Nanobody mutations against a Sphingomonas thymidylate synthase

The target was thymidylate synthase from an unclassified Sphingomonas, possibly a single domain of it: MLIHRQGEWLSAVIGSQSVMMSTETGNYLSLSRIGSRIWELIAQPISLSALCDRLMQDFDVHPDLCRTEVEAFLQALVKHQAVSLSSAAG

The starting nanobody, numbered sequentially along its chain: QVQLVQSGGGLVQAGGSLRLSCAASVRIRSIPGMGWYRQAPGKQRELVADIFSGGSTNYADSGKGRFTISRDNAKNTVYLQMNRLKPEDTAVYYCHAELDTFFSDDAWGQGTQVTVSS

This is the structural model for those sequences.
Amino acid sequence: MLIHRQGEWLSAVIGSQSVMMSTETGNYLSLSRIGSRIWELIAQPISLSALCDRLMQDFDVHPDLCRTEVEAFLQALVKHQAVSLSSAAG
Amino acid sequence: QVQLVQSGGGLVQAGGSLRLSCAASVRIRSIPGMGWYRQAPGKQRELVADIFSGGSTNYADSGKGRFTISRDNAKNTVYLQMNRLKPEDTAVYYCHAELDTFFSDDAWGQGTQVTVSS
Repeated sequence: MLIHRQGEWLSAVIGSQSVMMSTETGNYLSLSRIGSRIWELIAQPISLSALCDRLMQDFDVHPDLCRTEVEAFLQALVKHQAVSLSSAAG
Repeated sequence: QVQLVQSGGGLVQAGGSLRLSCAASVRIRSIPGMGWYRQAPGKQRELVADIFSGGSTNYADSGKGRFTISRDNAKNTVYLQMNRLKPEDTAVYYCHAELDTFFSDDAWGQGTQVTVSS
């Protein structure tokens, strides 16, 4: 599964968190420390496996992070038209 | 809206102990993370300890070995046991809940003063 940023979003970092606004819909998203890092990491297309590996490295002290929760967050971003997901060919 | 109500705190001599309590208005099993922060006069607020829904804990170096975070799911309460207190532990202590792992959604308790006299 390959993760792509989608749409036109303006973002600002506030401390460790981010606020994003879609210039297309006017919707806002406020991202936690971990959500903000995910947004940074998907600036270029990335596989779910690679994303999860990076998150476990970055948030070594947040042991409850897991693949299923990351997938749910990505689906929420798809719903907000901030991300598109494509199956990796083979 | 999640409310966090703190109790405990107060004045204690150096070497003493205190236990802070934080009661949540919702089931804490459904809250991804809870913890304690503190802020001394003129300083930035800093993490003291976190406990996550899976039971894992995290401690800042300043209190490691002296402070213990725990929870009682039946009472919807998180505790901070502080032992061997030092004057530099003097601060306002805040209970914190991380209501969502990925989106900003936090709740804070009202704060309780802890004063450690020499």

All structures and binding outcomes here were computed, and none was measured in an experiment.

The first candidate changed the binder's Phe102 to Lys. This CDR3 residue lay against the target's Ile34, Ile38, Leu65, Glu69, Val70 and Phe73, its backbone hydrogen-bonded to Ser32. Predicted binding fell sharply. No reliable complex emerged, probably because a charge is costly to bury among these mostly hydrophobic helical residues.

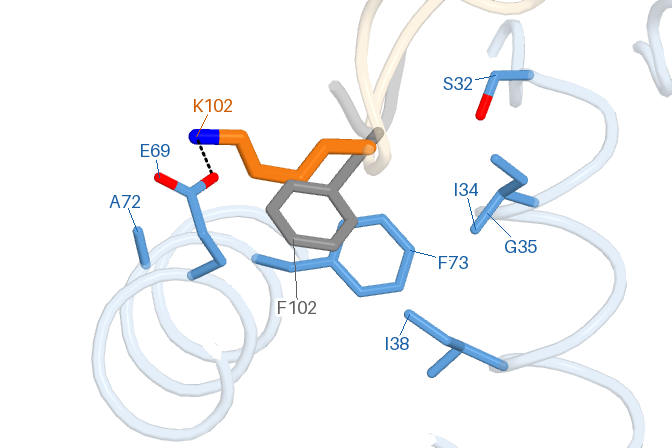
Phe102 to Lys near target Ile34, Ile38 and Phe73, with the old side chain gray, the new one orange and target residues blue. Each close-up shows one of several predicted models, with close polar atoms joined by dashes; the discussion ignores those that don't recur across predictions.

The next candidate took the same pocket residue, Phe102, to Arg. This was predicted to impair binding severely. Again the model could not place the binder, suggesting that nearby Glu69 could not compensate for a buried cation.

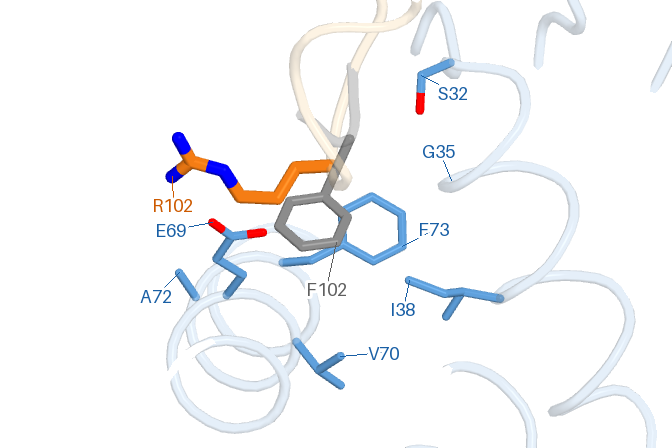
Phe102 to Arg near target Ile38, Glu69 and Phe73.

Ser104 to Arg altered a CDR3 residue that hydrogen-bonded to the target's Gln17 and Leu31 and paired backbones with Ser30. The binder was predicted to stick much as before. Arginine kept the Gln17 and Ser30 bonds, but the pose shifted: the binder's Asp50 and Phe52 gained contacts while Phe102 and Phe103 lost some, perhaps an even trade.

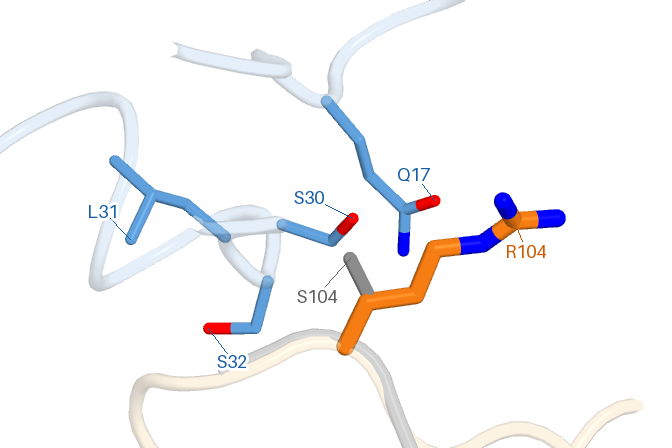
Ser104 to Arg beside target Gln17, Ser30 and Leu31.

In CDR2, Gly54 to Arg replaced a residue whose backbone hydrogen-bonded to the target's Asp64. Compared with the parent, it produced roughly equivalent computed binding. The arginine found no lasting partner, so that bond seemed dispensable.

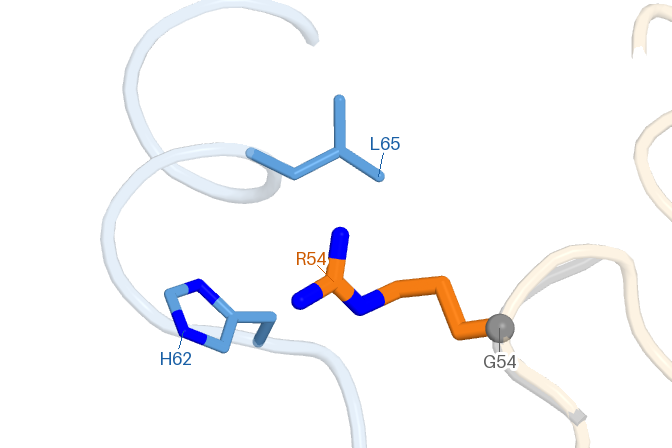
Gly54 to Arg near target His62 and Leu65, with the old binder laid onto the new pose.

Gly33 to Ile, at a CDR1 position with no stable contact, came with Ser104 to Gly, beside the target's Gln17, Ser30 and Leu31. The pair was a predicted improvement and became the parent. Ile33 grazed the target's Arg33 and Ile34, Gly104 kept only the backbone pairing, and the binder's Asp50 and Glu98 formed salt bridges to Arg33. Those bridges may explain the gain, though neither mutation could be credited alone.

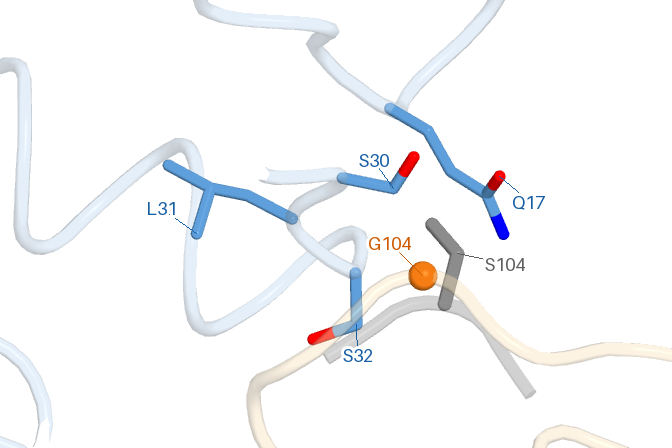
Ser104 to Gly beside target Gln17, Ser30 and Leu31.

Ile33 to Tyr, Ser56 to Asn and Phe102 to Leu were tried together. The old residues respectively brushed the target's Arg33 and Ile34, rested on Val61, and filled the helical pocket. This binder was expected to bind far less avidly than the parent. It had no dependable pose; leucine may have underfilled the pocket, but the other mutations could also have contributed.

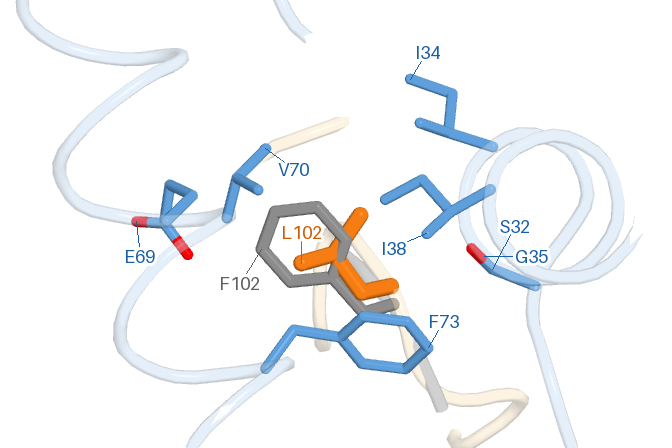
Phe102 to Leu near target Ile34, Ile38 and Phe73.

Ser56 to Phe then tested the CDR2 contact with the target's Val61 alone. Predicted binding stayed put. The ring settled on His62 instead, suggesting that this loop edge had room for bulk but little reward for it.

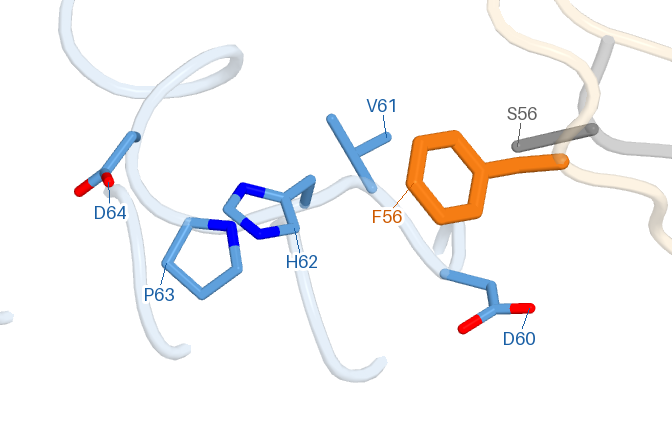
Ser56 to Phe beside target Val61 and His62.

Another candidate combined Gly54 to Asp, Ser56 to Gly and Phe102 to Thr, at positions that skimmed the target's Asp64, touched Val61 and occupied the pocket. Modelled binding suffered badly. No credible complex was found. Small, polar threonine was the likeliest culprit, as a poor substitute for a buried ring, though it was not tested alone.

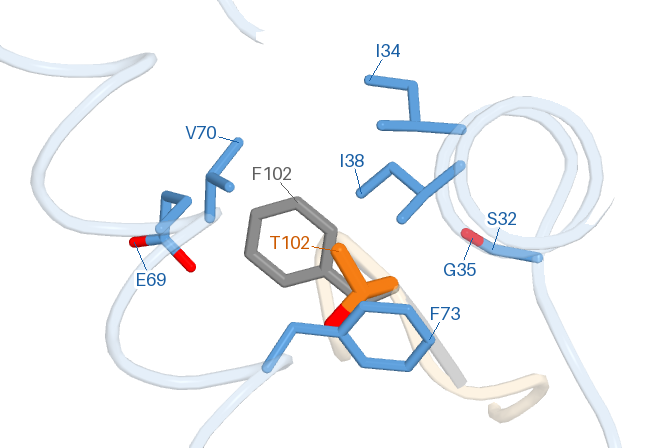
Phe102 to Thr near target Ile34, Val70 and Phe73.

Asp50 to Tyr, Ser53 to Thr and Phe103 to Leu followed. Asp50 had bridged to the target's Arg33, Ser53 had no regular partner, and Phe103 had covered Leu31, Phe73, Ala76 and Leu77. The binder was predicted to stick much less tightly. Its placement was uncertain, and removing a charge partner while shrinking a hydrophobic contact may have been too much.

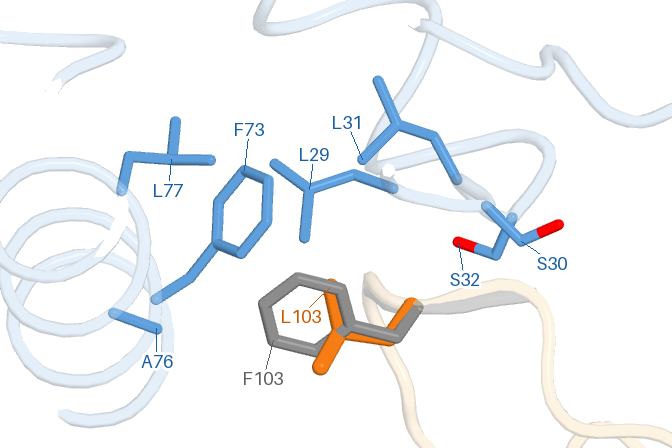
Phe103 to Leu near target Leu31, Phe73, Ala76 and Leu77.

Asp50 to Gln changed only that CDR2 partner of the target's Arg33. It produced looser modelled binding than the parent. Neutral glutamine made no stable contact, and the bridge from the binder's Glu98 vanished too, suggesting that the acids held the arginine cooperatively.

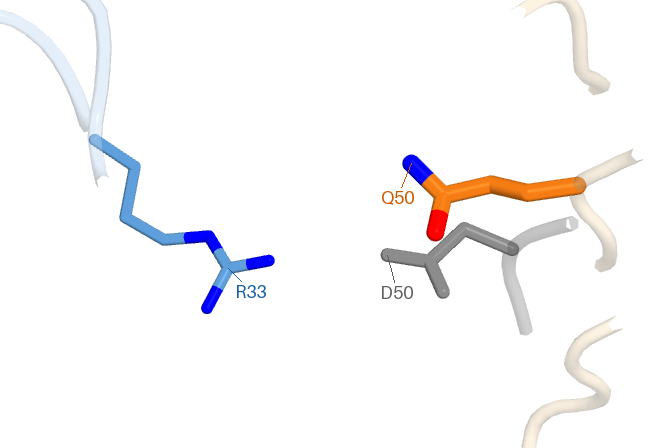
Asp50 to Gln near target Arg33.

Phe52 to Ser, Phe103 to Leu and Asp106 to Asn came next. Phe52 had lain on the target's Ile34, Val61 and Asp64, Phe103 on the patch around Phe73, and Asp106 had hydrogen-bonded to Gln17. The set was a predicted setback. Ser52 lost touch, Leu103 reached only Phe73, and Asn106 kept its bond, so reduced hydrophobic packing seemed the likeliest cause.

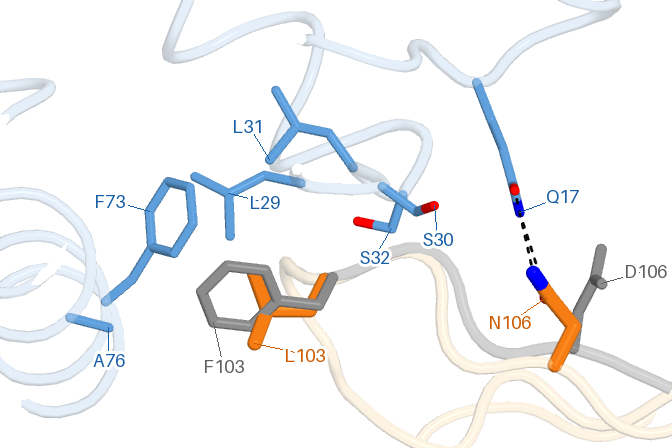
Phe103 to Leu and Asp106 to Asn near target Gln17, Leu31 and Phe73.

Asn58 to Trp, Asp100 to Tyr and Phe102 to Tyr were then combined. Asn58 had lightly touched the target's Phe59, Asp60 and Val61, Asp100 had grazed Ser32, and Phe102 sat in the pocket. This binder was expected to bind far less avidly. With no trustworthy pose, a buried hydroxyl at 102 could not be distinguished from crowding by the other new rings.

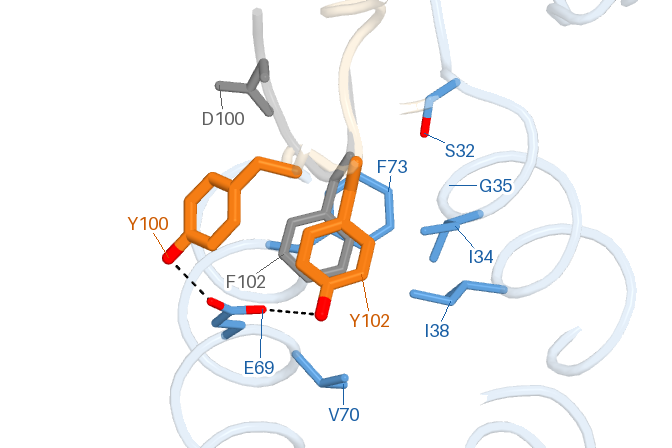
Phe102 to Tyr and Asp100 to Tyr near target Ser32, Ile38 and Phe73.

Phe52 to Leu replaced the CDR2 ring lying on the target's Ile34, Val61 and Asp64. Computed binding went down. Leucine touched His62 and Asp64 but left Ile34 and Val61, apparently too small to span that hydrophobic surface.

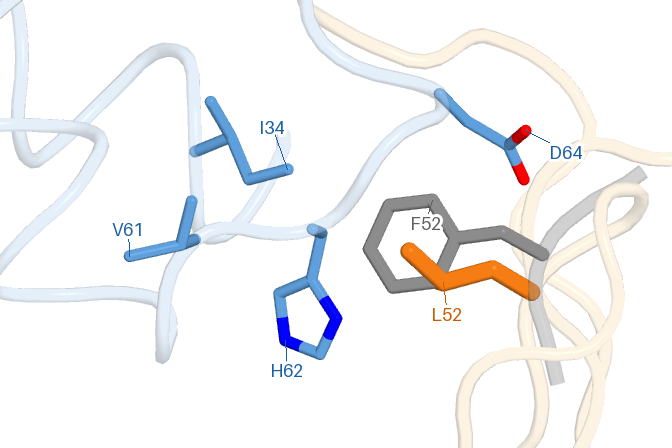
Phe52 to Leu near target Ile34, Val61, His62 and Asp64.

Gly54 to Gln, Thr101 to Tyr and Gly104 to Val changed residues that had grazed the target's Asp64 or made backbone hydrogen bonds to Ser32 and Ser30, respectively. Together they were predicted to improve binding, and this candidate became the parent. Both bonds survived, Tyr101 lay against Leu65 and Glu69, Val104 against Gln17, Ser30 and Leu31, and Gln54 brushed His62 and Leu65. The added packing presumably outweighed Phe102 losing Leu65 and Phe103 losing Leu77, though no mutation was isolated.

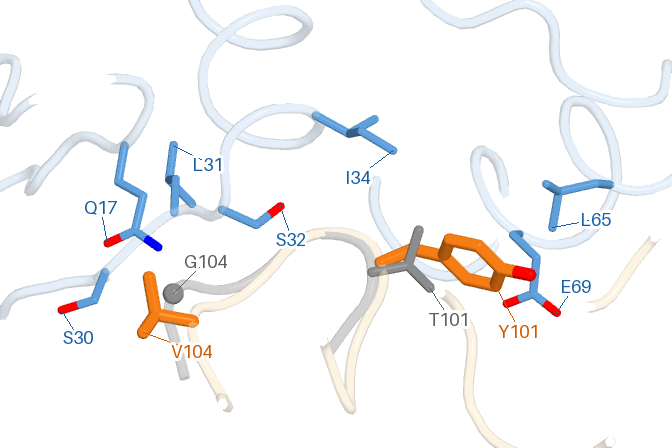
Thr101 to Tyr and Gly104 to Val near target Ser30, Leu31, Leu65 and Glu69.

Glu98 to Thr exchanged the CDR3 acid bridged to the target's Arg33. The binder was predicted to stick far less tightly. Threonine made no persistent contact, presumably lacking both the reach and the charge.

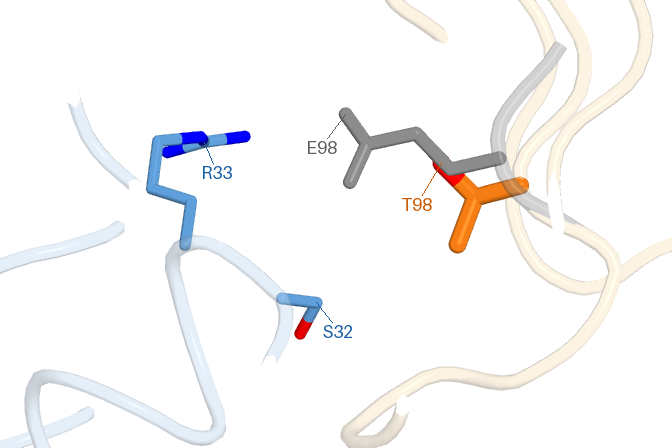
Glu98 to Thr near target Ser32 and Arg33.

Asp106 to Glu lengthened the CDR3 acid hydrogen-bonded to the target's Gln17. It produced tighter predicted binding than the parent and was kept. Glutamate made the same bond, so the contacts did not explain the gain.

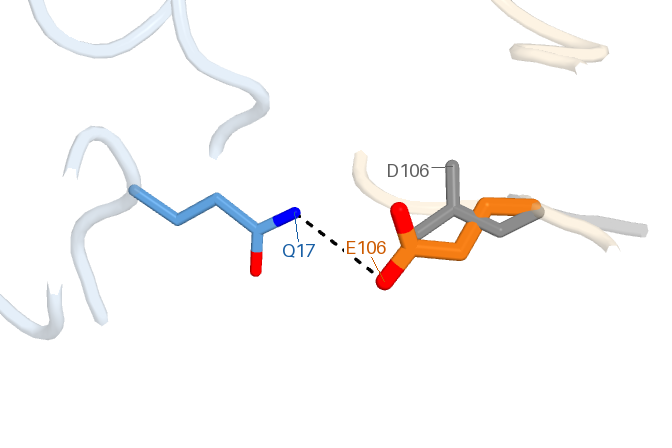
Asp106 to Glu beside target Gln17.

That candidate was the best overall, with a confidently modelled interface and much stronger predicted binding than the start. It carried Ile33, Gln54, Tyr101, Val104 and Glu106: QVQLVQSGGGLVQAGGSLRLSCAASVRIRSIPIMGWYRQAPGKQRELVADIFSQGSTNYADSGKGRFTISRDNAKNTVYLQMNRLKPEDTAVYYCHAELDYFFVDEAWGQGTQVTVSS

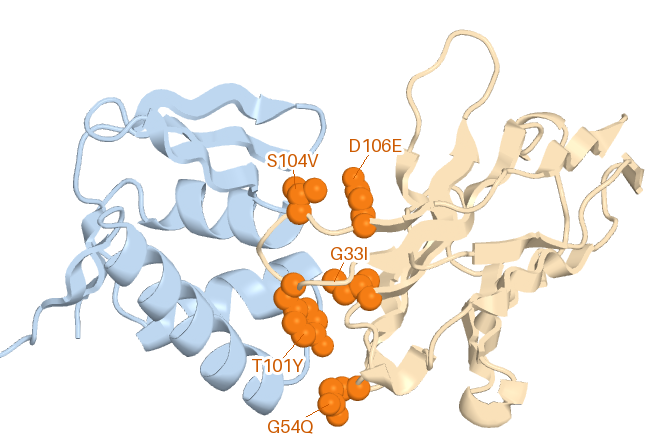
The whole final complex, target pale blue and binder pale orange, with side chains that differ from the start as orange spheres.

For this target, the predictions favored a binder with Phe102 in the pocket lined by Ile34, Ile38, Val70 and Phe73, Phe103 over Leu31, Phe73 and Ala76, and Phe52 across Ile34 and Val61. They favored acids at binder positions 50 and 98 to hold the target's Arg33, and CDR3 backbone bonds to Ser30 and Ser32. Around that core, Tyr101 and Val104 added packing as part of a combined change, and glutamate was preferred to aspartate at 106, while positions 54 and 56 tolerated bulk. The changes to avoid were a positive charge at 102, a smaller side chain at 52 and neutralizing either partner of Arg33. Other replacements of Phe102, and leucine at 103, also fared poorly, though only in combinations.